Shaping a nanobody against a Pseudomonas DUF2846 protein

A surface built largely from beta strands poses an awkward chemical problem: hydrophobic side chains lie beside hydroxyls and charges, and a binder must cover the former without stranding the latter away from water. The target here, a DUF2846 domain-containing protein from Pseudomonas, presents such a site. All structures and outcomes below are computed rather than measured.

Target sequence: MKRTVGLLALIGALHGCASVPMGDQATDNEMKRFGTIPDMSRIYIYRNETMGAAIKMTVTIDGRVIGATAANTYLVADVPAGPHTIGSDAENLTMLKVNTLPGKNIYVWQEVKMGFGYARSQLHLVPEAEGKEGVLETKLASSL

Starting nanobody: EVQLVESGGGLVQAGGSLRLSCVASGITSKGKLMAWYRQPPGNERDWVATIIGKDTYYADSVKGRFTVSRDNAKNTLYLQMNSLEPEDTATYYCWDDREEIWGQGTLVTVSS

Structure prediction before any mutation:
């Protein structure tokens, strides 16, 4: 049984304070060690843009909502190896199909494109080195 | 103010069917992502089904038995539940991504 313990909102001085619930610091630190799970795949979905703060975008994997991202946040989920569909719900709906391998992490960049007064998204599967760098620039949001 | 109102729950025998409805009020735009969850007595809320645009997704436990659909003109989300089992007993909740809100729930009881 996993429960979201709370919201990390200690000081309003953090510019870009997310419009989304934030994960705890210990979990953020642990996920940023980029460990692997032998029979599963870890999917990182990150937004590392500095513009578009406070615009939240719901993220799904195989239809299940795993949380929402804001500027400079990421989400992480562990899935069985195999085919998966990652969704991003912003002004537009974007879906990305990936095929994950056991013991391999994958990294998905949630690109934010400014539209007419609001933001759109596009999902990109990126190389591991690029993905790790992107995730390190961000902070963990709470999963549902 | 946006509100979600679920209806259609009730007592049904195993093997039976029910159709749940969720009417969204106070919304002028179409929902892109809506979902059904359920909370069995004494347990946590579990995901059941999602409709994203025209695509549908289901939890393994209900796949092939439940169908989620939407009528955008009526701003209504549906869950057709067939071949009900006692394990489907739960309060069923509608969820809407636009405001990240929940409805009040509708109780489904499946008797043996």
């Amino acid at each position: 049984m996993k429960r979201t313990v709370g919201l990390l909102a200690l000081i309003g001085a953090l510019h870009g304070c997310a419009s989304v619930p934030m994960g705890d610091q210990a979990t953020d630190n642990e996920m940023k060690r980029f460990g692997t799970i032998p029979d599963m795949s870890r999917i990182y979905i990150y937004r590392n843009e500095t513009m578009g703060a406070a615009i939240k975008m719901t993220v799904t994997i195989d239809g299940r909502v795993i949380g929402a991202t804001a500027a400079n946040t990421y989400l992480v989920a562990d899935v069985p190896a195999g085919p998966h569909t990652i969704g991003s719900d912003a002004e537009n709906l974007t879906m990305l199909k990936v095929n994950t391998l056991p013991g391999k992490n994958i990294y998905v960049w949630q690109e934010v494109k400014m539209g007419f007064g609001y933001a759109r998204s596009q999902l990109h599967l990126v190389p591991e080195a690029e993905g790790k760098e992107g995730v390190l620039e961000t902070k963990l949001a709470s999963s549902l | 103010e946006v509100q979600l109102v679920e209806s259609g729950g009730g007592l049904v025998q195993a093997g039976g069917s029910l159709r749940l409805s969720c009417v969204a009020s106070g919304i002028t735009s179409k929902g892109k992502l809506m979902a059904w969850y359920r909370q069995p007595p004494g347990n946590e809320r579990d995901w059941v089904a999602t409709i994203i645009g025209k695509d549908t997704y289901y939890a393994d436990s209900v796949k092939g038995r439940f169908t989620v659909s939407r009528d955008n003109a009526k701003n209504t989300l549906y869950l057709q539940m067939n071949s009900l089992e006692p394990e489907d007993t739960a309060t069923y909740y509608c969820w809407d991504d636009r405001e990240e809100i929940w409805g009040q729930g509708t109780l489904v009881t499946v008797s043996s």

Numbering is sequential along each chain and follows no antibody scheme. Initially, binder K32 and L33 in CDR1 meet target D89, while binder W47 in the framework and T50 and Y57 in CDR2 gather around target G63. Binder I52 covers target T60, L93 and M95. In CDR3, binder W95, D97 and E100 contact target V65, T58 and K56, respectively. Every mutation is in the nanobody, and each design is compared with the working design, the best so far.

Predicted engagement of the target by the T50E variant wanes sharply. The threonine hydrogen-bonds to the backbone of target G63, whereas the variant cannot be placed reliably. A longer, charged side chain probably fits poorly so close to the backbone.

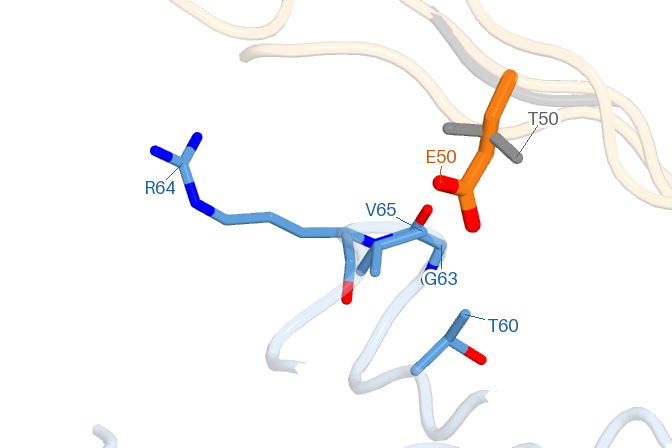
T50E overlaid on the earlier pose near target T60, G63, R64 and V65, with the old side chain gray, the new one orange and target residues blue. Here and below, any dashes link polar atoms that lie close in one sampled model; the text follows the consensus of the predictions, so the two can differ.

In the E100R variant, modelled recognition of the target improves, making this the working design. The glutamate forms a salt bridge with target K56; the arginine only grazes target K56, T58 and A68. Binder W95 and W102 gain contact with target L144, but binder K32 loses its salt bridge to target D89, and packing on target M95 and V65 thins. These mixed changes do not clearly explain the gain.

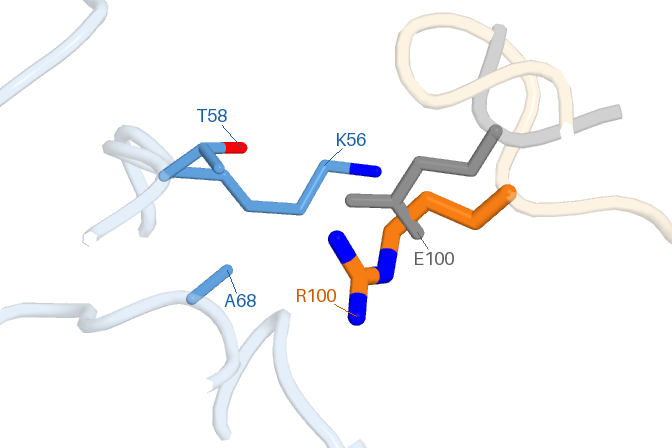
E100R beside target K56, T58 and A68.

The D97L mutation severely compromises predicted affinity. The aspartate hydrogen-bonds to target T58 and rests against it, despite the nearby negative charge of target D89. Leucine's side chain cannot make that bond, which may be why no convincing complex emerges.

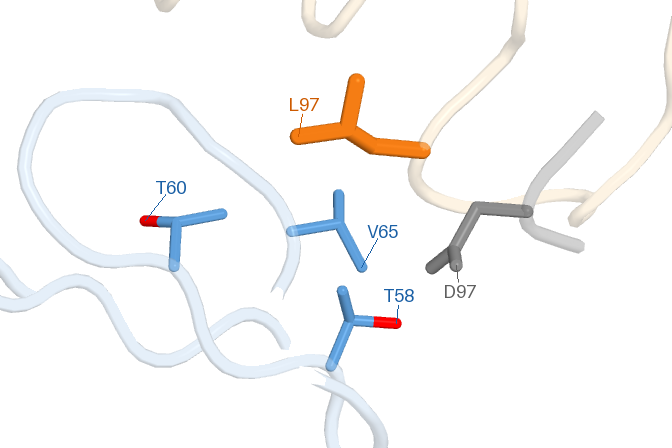
D97L with target T58, T60 and V65.

Computed engagement by the L33S+D97Q+R100K variant falls steeply. The mutations replace the leucine lying against target V65, the aspartate bonded to target T58 and the lightly engaged arginine. The resulting model is too uncertain to show new contacts, and the blame cannot be apportioned.

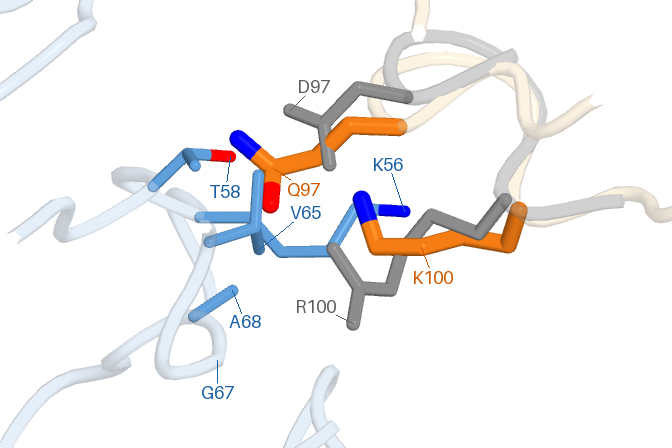
D97Q+R100K superposed on the earlier pose, with target K56, T58, V65, G67 and A68.

In the D97Y variant, predicted recognition is far poorer than in the working design, and no dependable binding geometry appears. Tyrosine can hydrogen-bond, but its bulky ring probably cannot reproduce aspartate's close approach to target T58.

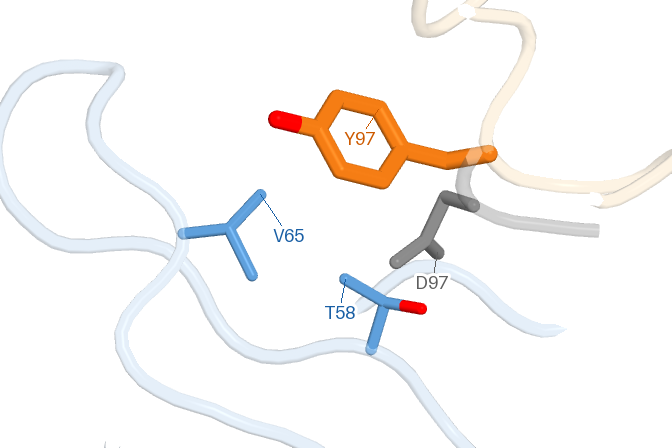
D97Y near target T58 and V65.

The L33Q mutation is expected to cut affinity drastically. Leucine makes a hydrophobic contact with target V65, while the glutamine variant has no well-defined placement. A polar amide may lose water here without finding a compensating partner.

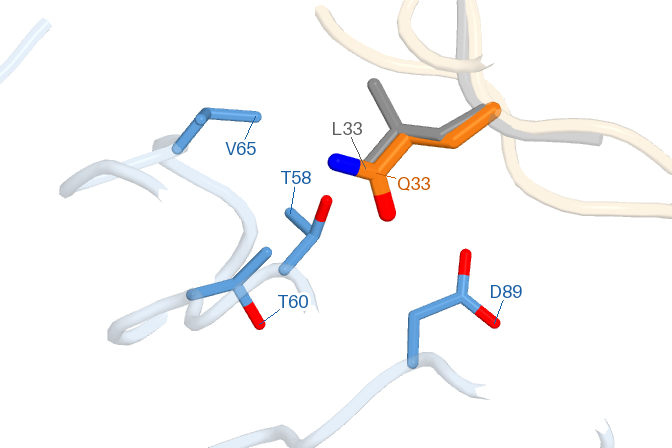
L33Q laid over the earlier pose, beside target T58, T60, V65 and D89.

Modelled engagement by the I52L+D97G+R100S variant weakens greatly. Binder L52 covers target L93 and M95, where isoleucine only brushes the former, and binder S100 skims target K56. Binder G97 bonds to target T58 through backbone but lacks aspartate's packing. Binder L33 and W95 gain contacts, while binder W102 leaves target L144. Extra contacts evidently need not make a better design, though no single mutation is isolated.

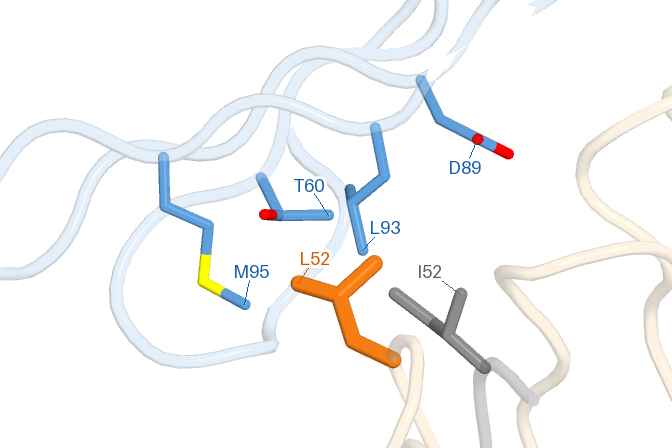
I52L among target T60, D89, L93 and M95.

In the L33K+D97F+R100K variant, computed recognition is much poorer than in the working design. A charge replaces the leucine against target V65, and a nonpolar ring replaces the hydrogen-bond partner of target T58. Either could hurt, as could losing the arginine, but there is no trustworthy complex to inspect.

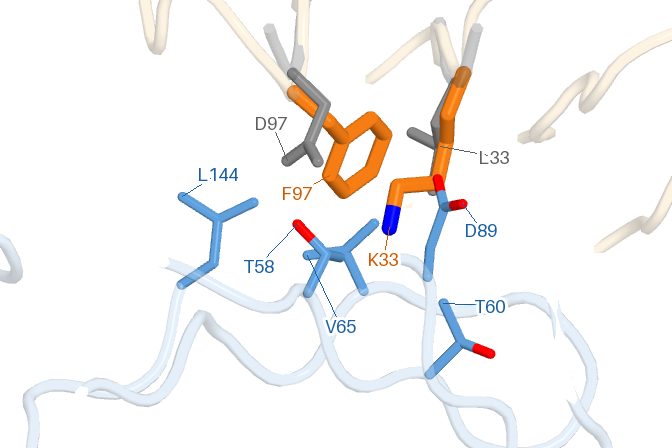
L33K+D97F overlaid on the earlier pose, with target T58, T60, V65, D89 and L144.

The D97E mutation strongly reduces predicted affinity. Glutamate keeps the charge, hydrogen bond and packing at target T58 and also reaches target V65, while binder W102 loses target L144. The contacts scarcely account for so large a drop; perhaps the extra methylene shifts how CDR3 sits.

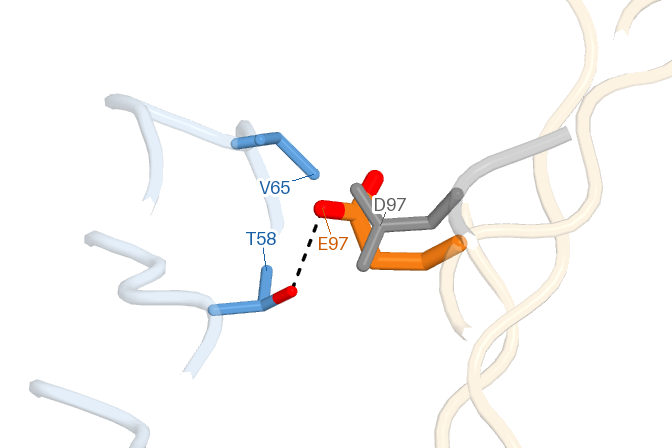
D97E next to target T58 and V65.

Engagement by the T50L variant is predicted to decline sharply, with no reliable arrangement on the target. Leucine lacks the hydroxyl that bonds to the backbone of target G63. Together with T50E, this suggests that the position needs a small hydrogen-bond donor.

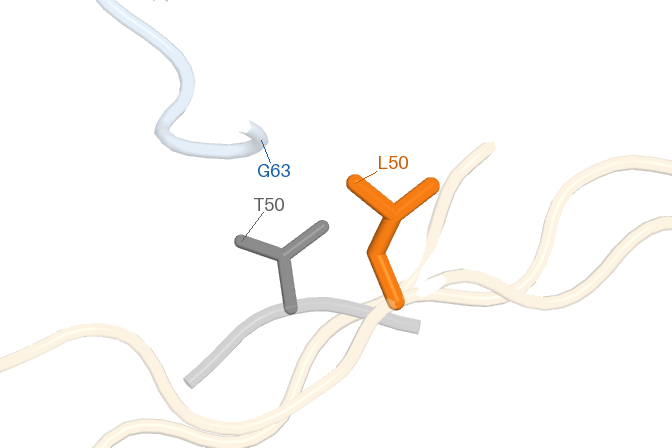
T50L beside target G63.

In the K32L+D55E+Y57F variant, modelled recognition improves, and all three mutations join E100R in the working design. Binder L32 trades lysine's glancing contacts with target D89 and A90 for packing against target L93. Binder D55 has no consistent partner, but the longer E55 reaches target M95 and forms a salt bridge with target K97. Binder F57 keeps target D62 and G63 and adds target T85. Elsewhere, binder L33 moves from target V65 to D89, binder I52 regains target M95, and the contacts with target L144 disappear. Better hydrophobic coverage and charge pairing plausibly both help, but their contributions cannot be separated.

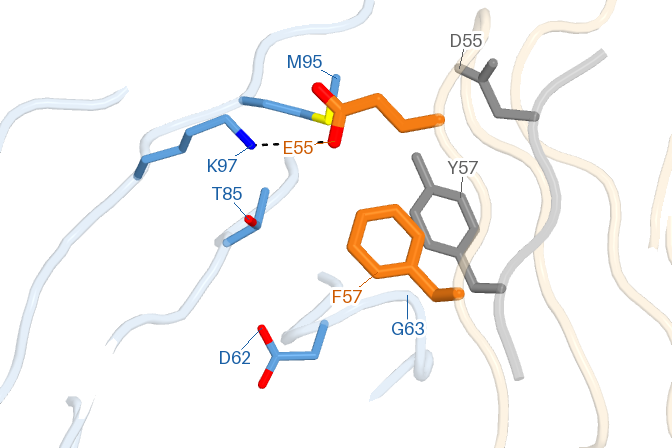
D55E+Y57F with target D62, G63, T85, M95 and K97.

The I52M mutation boosts predicted affinity and is carried forward. Methionine retains isoleucine's contacts with target L93 and M95 and adds target T60. Its flexible, unbranched chain probably spreads more easily across these strands.

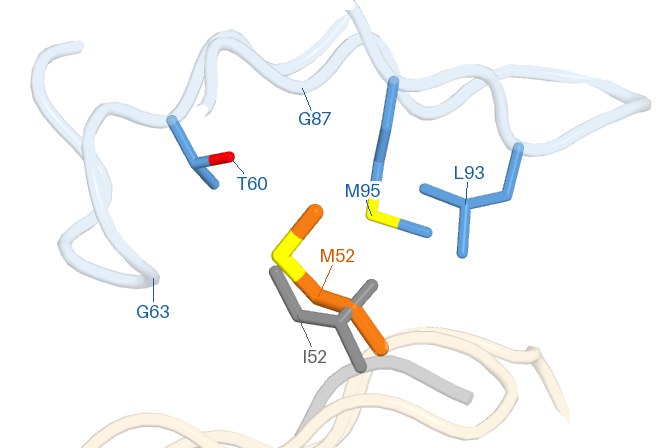
I52M amid target T60, G63, G87, L93 and M95.

Computed engagement by the L32M+M52R+D97E variant wanes. Binder M32 still meets target L93, and binder E97 still bonds to target T58. Binder R52 gives up target T60 and M95 for a salt bridge to target D89 and a hydrogen bond to the backbone of target T94. Packing on target V65 and L144 returns, but the salt bridge to target K97 and contact with target T85 vanish. The new polar bonds may not repay these losses, although D97E, unfavorable alone earlier, could also be responsible.

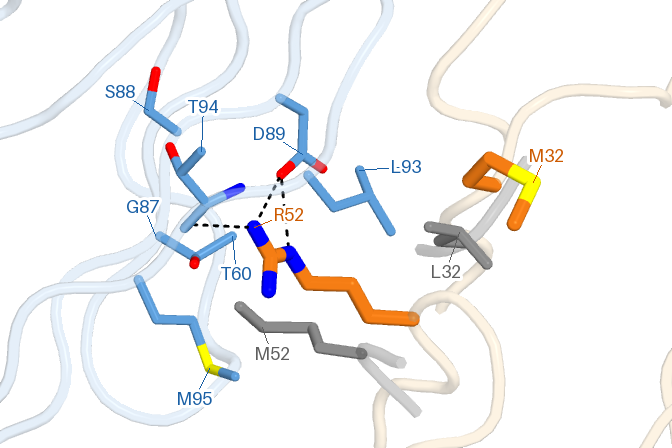
L32M+M52R near target T60, G87, S88, D89, L93, T94 and M95.

In the R98Q variant, predicted recognition is about equal to that of the working design, which keeps its arginine. That CDR3 residue only skirts target D89, A90 and E91, whereas glutamine hydrogen-bonds to target D89 and the backbone of target A90. These bonds may merely replace similar ones to water.

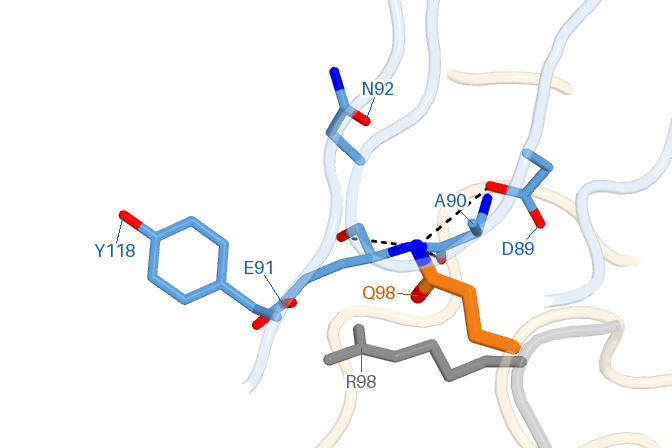
R98Q with target D89, A90, E91, N92 and Y118.

The D97G mutation compromises expected affinity and is not kept. Glycine removes the like charge near target D89 and bonds to target T58 through backbone, but loses aspartate's packing against both. Binder R100 also loses the hydrogen bond it now makes to target T58 in the working design. New packing by binder L33 and W95 apparently fails to compensate.

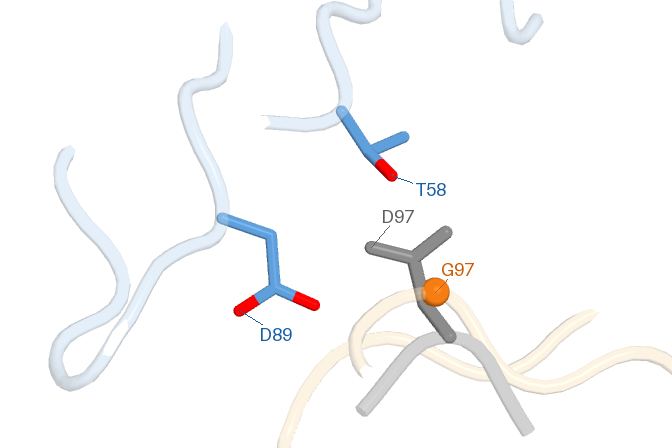
D97G beside target T58 and D89.

The best design overall is K32L+I52M+D55E+Y57F+E100R, predicted to bind far better than the starting nanobody, with a confidently modelled interface.

Final sequence: EVQLVESGGGLVQAGGSLRLSCVASGITSKGLLMAWYRQPPGNERDWVATIMGKETFYADSVKGRFTVSRDNAKNTLYLQMNSLEPEDTATYYCWDDRERIWGQGTLVTVSS

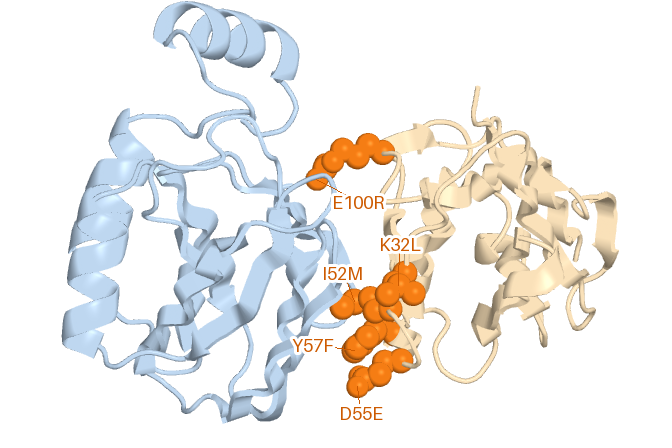
The whole final complex, with the target pale blue, the binder pale orange and side chains that differ from the start as orange spheres.

The predictions favor short, precisely placed polar groups alongside hydrophobic coverage. Binder position 50 prefers threonine against the backbone of target G63, and binder position 97 prefers aspartate against target T58, despite the neighboring like charge. Flexible methionine at binder position 52 suits target T60, L93 and M95. Leucine is favored at binder position 33, and arginine over glutamate at 100. Binder L32, E55 and F57 are supported as a group, supplying a hydrophobic partner for target L93, an acid for target K97 and a ring over target D62, G63 and T85. Binder W47 also lies in the interface but is untested.

The predictions argue against larger side chains at binder position 50, polar ones at 33, and every replacement tried at 97, even glutamate. They also caution against trusting an added hydrogen bond or salt bridge without checking what the rest of the interface gives up.